Mutating a nanobody against a Bacilli SDR oxidoreductase

The target is an NAD(P)-dependent oxidoreductase of the SDR family from Bacilli, and the sequence used here may be just one domain of it. The site takes in a largely hydrophobic helix face, the loop leading into it, and a neighboring strand and loops.

Target sequence: MNLDLRGKTALVTGSTSGIGKAIAASLAKEGASVIINGRRQEKVNQTIDELKGQFPEAVLQAAPYDLGTEKGCQSLLAAFPDGDI

Starting nanobody: QVQLVETGGGLVQAGGSLRLSCAASGNISGAIILGWFRQAPGKQRELVAAIISRGVLVYADSVKGRFTISRDNTKGSVYLQMNSLKPEDTAVYYCAAQLLDSSGRLYDYWGRGTQVTVSS

The two are predicted to dock like this:
């Protein structure tokens, strides 16, 4: 049984569009807590709002960090140091 | 540029097995996300299985226990072993990869798709 993400938090890189968004949506649908990542806070917030509209019980967190910079990567690691991602 | 090509699709009877392979024209050993998606006629494309960061495996509930995703880091290939196939697994299956380029931008690559048809 592959419900081992229930009760856990998953970080999905680049999850405001494309492949990342599709994975984030699937995880949210299946009951995982999901961290939404993108470099623009507005797009991250929009994605969270959209997914909450589709899955009202979803637990979603924001990680608006630009992975094209060392500071953004370090901020991500500092904000989410646990290994569930 | 990376191009992804799926192979291994076909017609199979319910209860049967297929193994899908995804070959890349470039190096995907550093991909952040590798996965399989599928799209049945008249439906939206949905996640089937993915390998995300640190080797965490994700499966759709509908395929858990029946499908297995794996990768060969030396060849840069990704596979989907599909067992106990059901007619509702009929779809076009797409390989997908998310890569981070040298400037730190994320890029999505999708394969062309391979048809899997499961007859009852």

Every structure and binding effect here is computed, so however plausible it looks, none of it has been measured. Numbering runs sequentially along each chain and follows no antibody scheme. Residues belong to the binder unless I label them as the target's.

At the outset, CDR and framework side chains gather around target I19 and I23, while Q98 and D108 in CDR3 supply hydrogen bonds. Each round mutates the working design, meaning the best one so far, and is compared with it.

Round 1. S53L leaves the binder's predicted hold on the target looser. In CDR2, S53 only grazes target I85, and the leucine variant has no reliable modelled pose. The contacts don't explain the loss, and the serine stays.

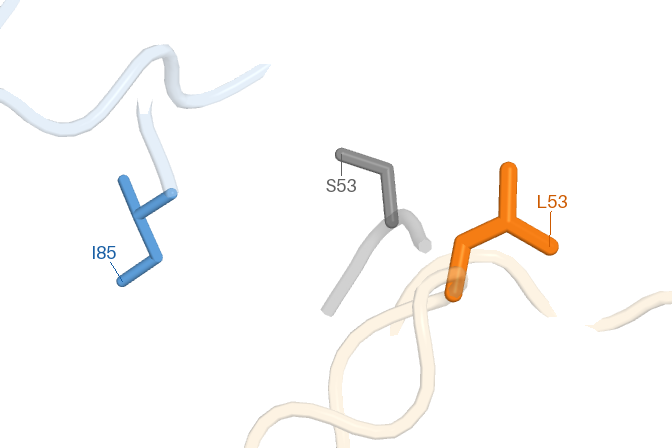
S53L beside target I85, with the old side chain gray, the new one orange and target residues blue, as in all the close-ups. These views use one predicted model apiece and draw its polar contacts as dashes; the description keeps to bonds found in a majority of the models.

Round 2. Swapping in I52F, V58F, Y59F and D108F is expected to give a weaker binder. I52 and V58 in CDR2 rest on target I23 and L27, Y59 brushes target E30, and D108 hydrogen-bonds to the backbone of target I19. The variant can't be placed with confidence. The rings may crowd the helix, and phenylalanine can't replace that hydrogen bond, but no single mutation can be blamed.

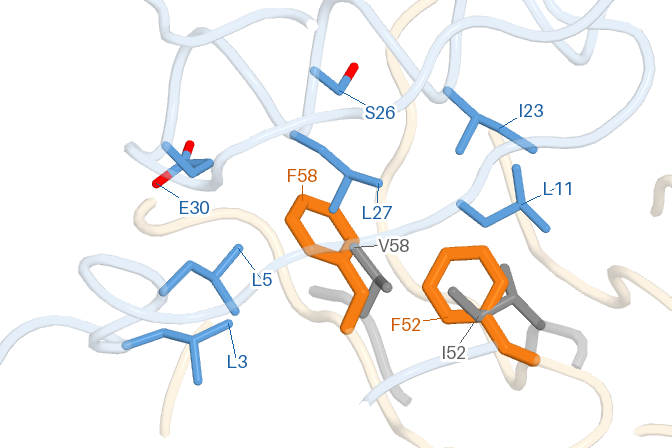
V58F and I52F near target I23, S26, L27 and E30.

Round 3. So, the Y59S and D108Y variant versus the working design: it is predicted to bind more weakly. Its pose is uncertain too. Y59 has little contact to lose, so I suspect the loss of D108's hydrogen bond, though the pair doesn't separate the two effects.

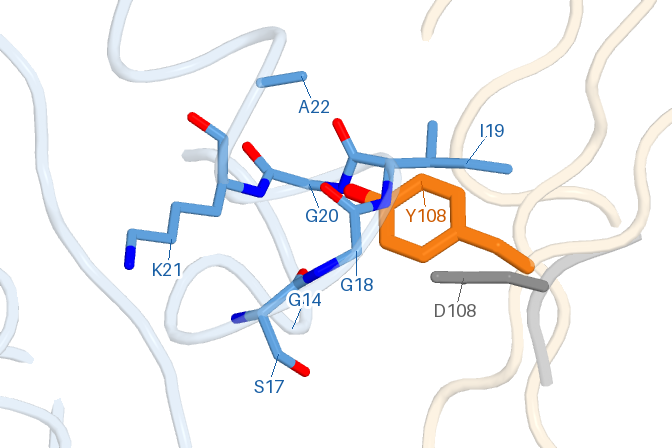
D108Y laid onto the earlier design's pose, near target G18, I19 and G20.

Round 4. Relative to the working design, R54F, Y59H, L106S and D108T make a poorer binder in the prediction. Besides changing Y59 and D108 again, the set replaces side chains that lie against target I85 (R54) and T13 (L106). No convincing pose emerges to show which change matters.

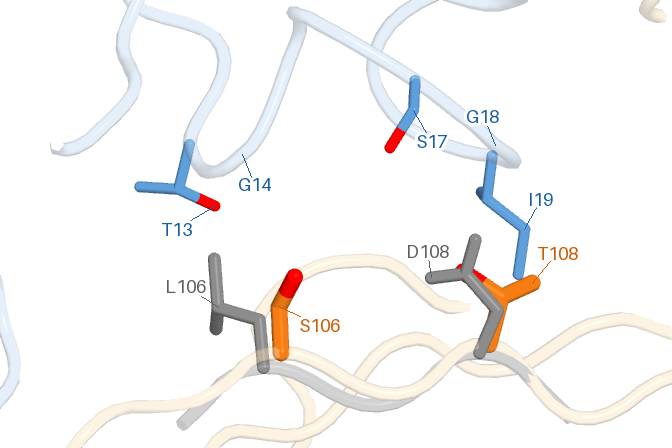
D108T and L106S laid onto the earlier design's pose, near target T13, G18 and I19.

Round 5. Here's what G104P does: it lowers predicted affinity. G104 in CDR3 makes only glancing contact with target L67 and G68, and the variant has no dependable pose. Proline may restrict a backbone that needs glycine's freedom. The starting design is still the working design.

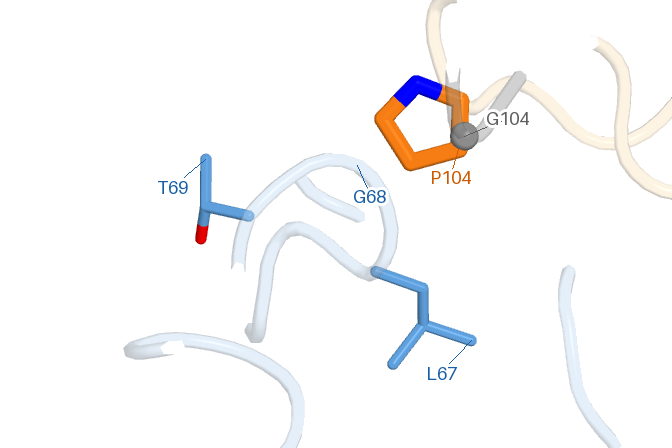
G104P laid onto the earlier design's pose, near target L67, G68 and T69.

Round 6. If V56R were made, binding would be expected to improve greatly. In CDR2, V56 hardly reaches target L5, whereas the longer arginine hydrogen-bonds to the backbone of target T9. S53 also gains a hydrogen bond to the backbone of target L11, R54 forms a salt bridge with target D82, and F37 picks up target I23, while K64 loses its salt bridge with target E30. My reading is that arginine helps seat CDR2 along the target strand. V56R is carried forward.

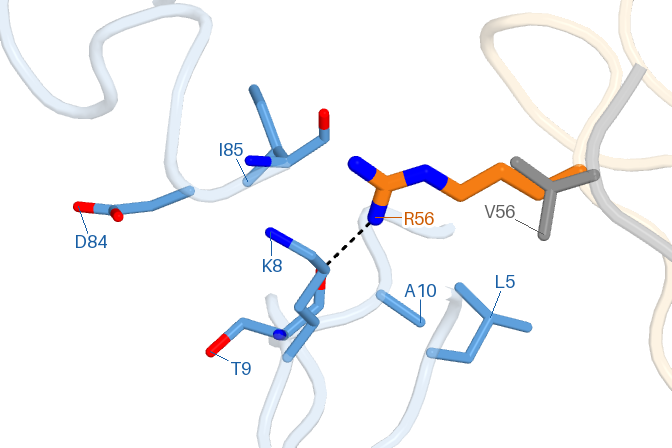
V56R near target L5, K8, T9 and A10.

Round 7. I33F, R54F, R56N and R105F leave the predicted hold far looser. They replace I33 in CDR1, which sits on target I23, and both arginines that bond to target D82 and T9. The variant has no trustworthy pose. Removing R105's like charge near target R39 could help in principle, but any benefit is hidden.

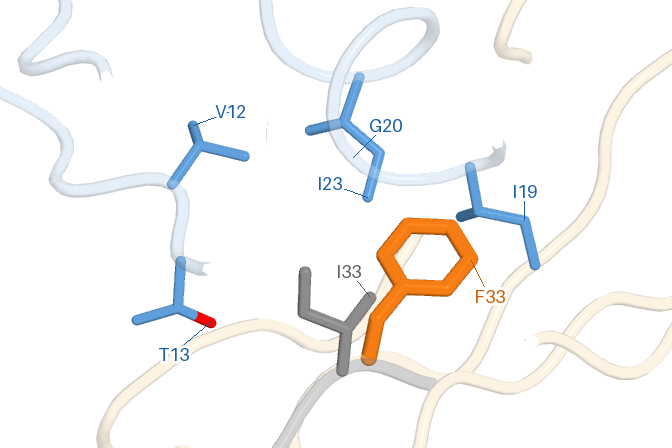
I33F near target I19, G20 and I23.

Round 8. Swapping in R54K and R56N is predicted to give a much weaker binder. K54 keeps the charge but loses the salt bridge with target D82 and only skims target I85. N56 lies against target L3 and no longer bonds to target T9. The bond from S53 to target L11 goes too, as do the contacts of I32 with target T13 and F37 with target I23. This suggests that the arginine pair offers reach and hydrogen-bonding geometry that these substitutes lack.

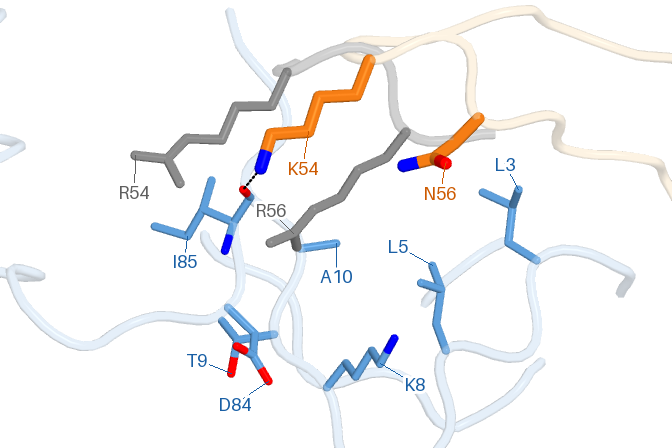
R56N and R54K near target L3, T9, D84 and I85.

Round 9. So, the I52L and S53L variant versus the working design: it is modelled as binding tighter. L52 stays on target I23, L53 trades serine's hydrogen bond to target L11 for packing against target T13, and K64 gains contact with target D4. S53L alone was unfavorable in round 1, so its effect may depend on R56, L52 or both. Both leucines are kept.

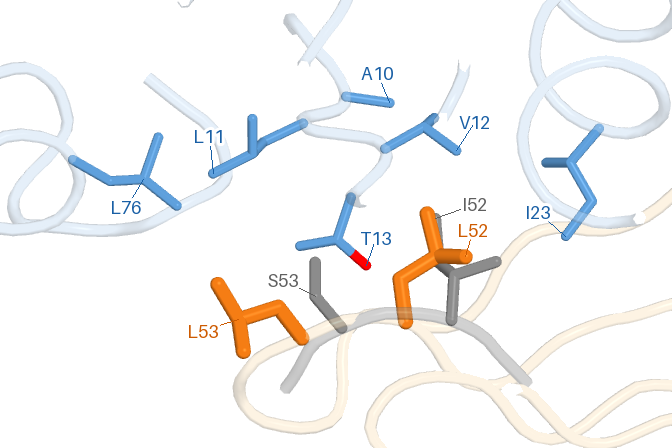
I52L and S53L near target L11, T13 and I23.

Round 10. Relative to the working design, D108Y makes a far poorer predicted binder. This time the mutation is alone, and the pose again becomes unreliable. Target I19 lies near the start of a helix, where exposed backbone NH groups welcome a compact acceptor like aspartate. Tyrosine is probably too large to do that job.

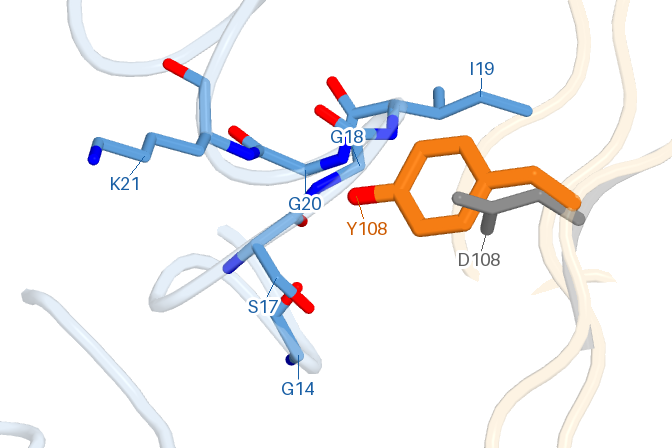
D108Y laid onto the earlier design's pose, near target S17, G18, I19 and G20.

Round 11. Here's what Q98N does: it sharply lowers computed affinity. Q98 hydrogen-bonds to both the backbone and side chain of target T13. N98 makes neither bond and just brushes target I19 and G20, and a new contact between D108 and target G18 doesn't compensate. The amide is the same but one methylene shorter, which points to lost reach.

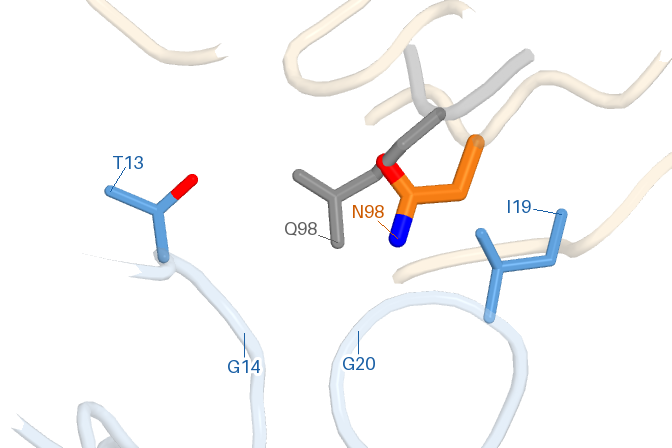
Q98N near target T13, G14, I19 and G20.

Round 12. If S103D were made, the prediction is that binding would improve. Neither serine nor aspartate at this CDR3 position touches the target consistently, so the contacts don't account for the gain. S103D joins the working design.

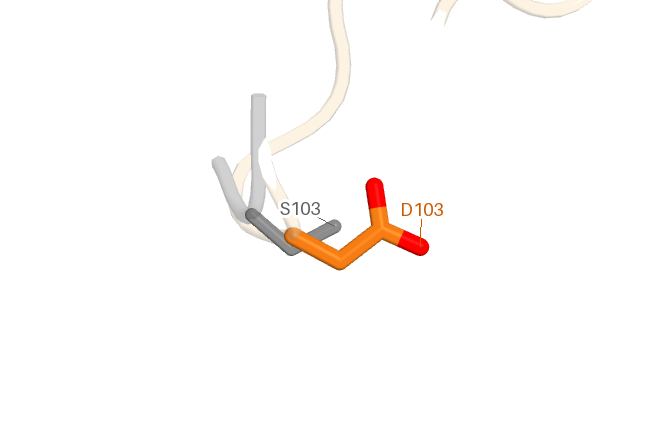
S103D, with no target residue close enough to draw.

Round 13. G30N leaves the predicted hold about where it was. This CDR1 position makes no lasting target contact with either residue, which fits the neutral result. The glycine stays.

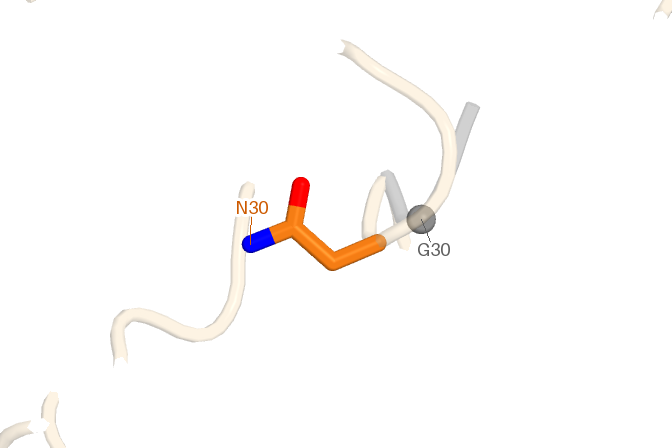
G30N, with no target residue near enough to show.

Round 14. Swapping in I32K, I33W, A96V and G104D is expected to give a much weaker binder. K32 stays on target T13, W33 spreads over target I19, G20 and I23, and D104 and L100 both meet target G68. Meanwhile V96, at the base of CDR3, loses alanine's contact with target I19. Extra bulk may disturb the fit around the helix despite the added contacts, though four simultaneous changes leave the cause open.

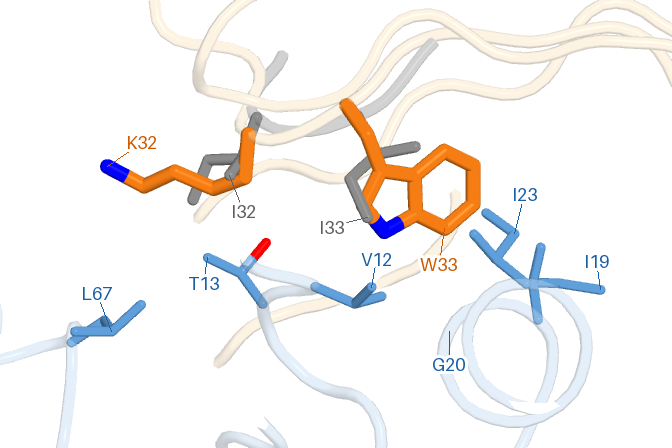
I33W and I32K near target T13, I19, G20 and I23.

Round 15. So, the A96W variant versus the working design: it is predicted to bind far more weakly. A96 tucks against target I19, and with tryptophan there is no credible pose. Taken with the contact that valine loses in round 14, this suggests there is room for only a very small side chain.

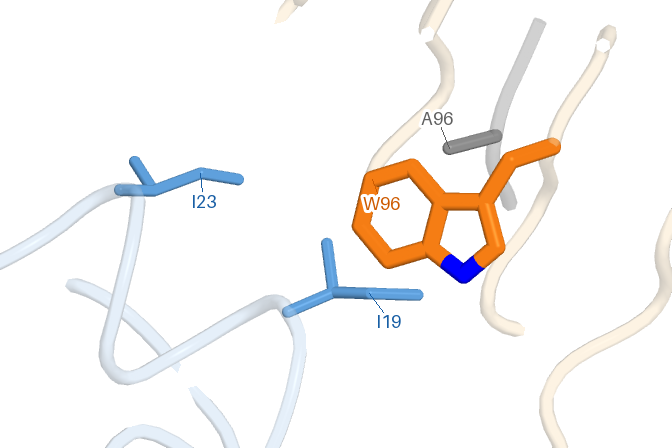
A96W near target I19 and I23.

Round 16. Relative to the working design, I32V and D108S make a poorer binder as modelled. V32 still touches target T13, S108 keeps the hydrogen bond and packing with target I19, and L106 gains contact with target T13. The contacts offer no clear cause. Neutral serine may be a weaker partner for the helix end, or valine may cover less surface.

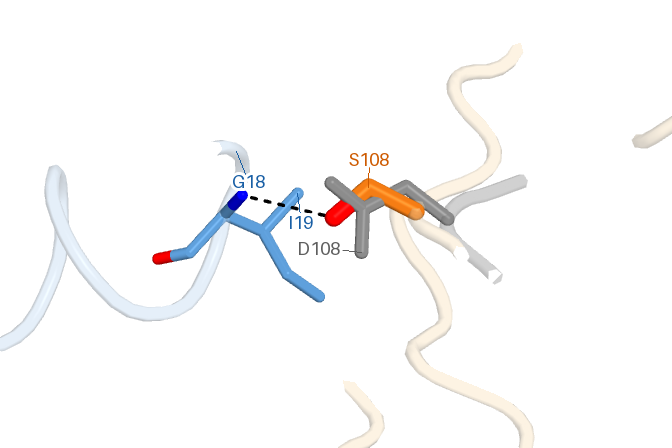
D108S near target G18 and I19.

Round 17. Here's what I32Y, L57V, S102E and Y107Q do: they raise predicted affinity. In CDR1, Y32 keeps target T13 and extends to target L67, and I33 picks up target I19. The other three positions have no persistent target contact before or after. A ring spanning two target loops is a plausible explanation, but tyrosine isn't tested alone. All four are carried forward.

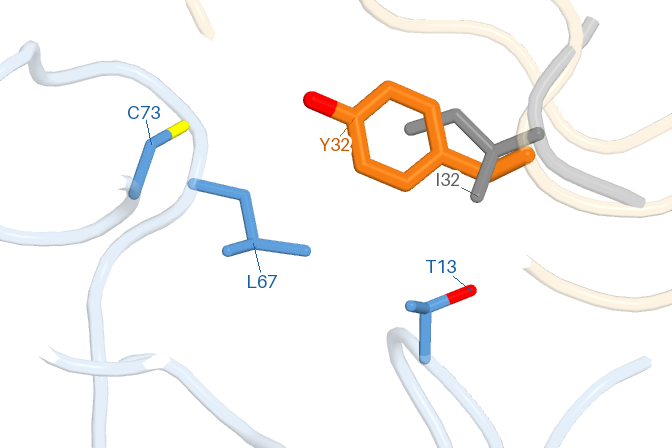
I32Y near target T13, L67 and C73.

Round 18. If R56F were made, binding would be expected to suffer. F56 lies against target L5 and A10 but can't hydrogen-bond to the backbone of target T9. With valine and asparagine also missing that bond, the position seems to prefer a long donor over hydrophobic packing. R56 stays.

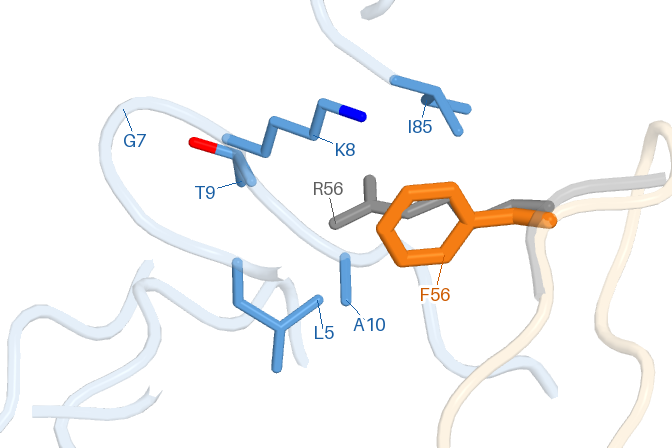
R56F near target L5, T9 and A10.

Round 19. I33Y leaves the predicted hold much looser. Y33 keeps target I19 and I23 and adds both packing and a backbone hydrogen bond at target G20. However, L53 loses target T13 and L100 loses target L67. The ring probably pushes the neighboring loops out of place, which would also fit the poor results of the sets containing I33F and I33W.

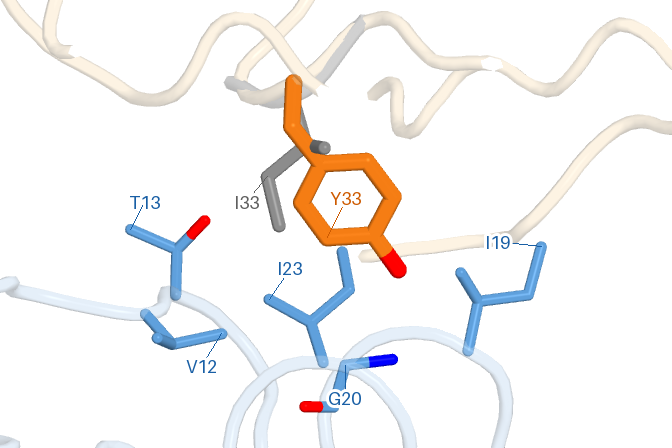
I33Y near target T13, I19, G20 and I23.

The best design overall is the one from round 17, carrying I32Y, I52L, S53L, V56R, L57V, S102E, S103D and Y107Q. It is predicted to bind far better than the starting nanobody, and its interface is modelled with confidence.

Final sequence: QVQLVETGGGLVQAGGSLRLSCAASGNISGAYILGWFRQAPGKQRELVAAILLRGRVVYADSVKGRFTISRDNTKGSVYLQMNSLKPEDTAVYYCAAQLLDEDGRLQDYWGRGTQVTVSS

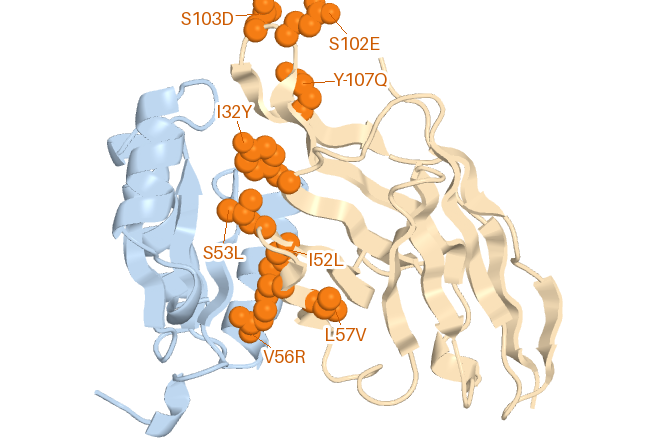
The whole final complex, with the target pale blue, the binder pale orange and the side chains that differ from the start as orange spheres.

So what does this target want? The predictions favor a snug hydrophobic surface over the helix bearing target I19 and I23, made by I33, L52 and A96 with framework F37, L47 and W110. Position 33 does best with isoleucine and position 96 with alanine. Farther out, Y32 and L53 cover target T13, and Y32 and L100 cover target L67, though those mutations pay off only as parts of sets.

Around that core, the predictions favor polar side chains of the right length: arginine at 56 for the backbone of target T9, arginine at 54 for target D82, glutamine at 98 for target T13, and aspartate at 108 for the backbone of target I19. They argue against aromatic rings at 33, 56, 96 and 108, against proline at 104, and against shortening the side chains that reach those hydrogen-bond partners.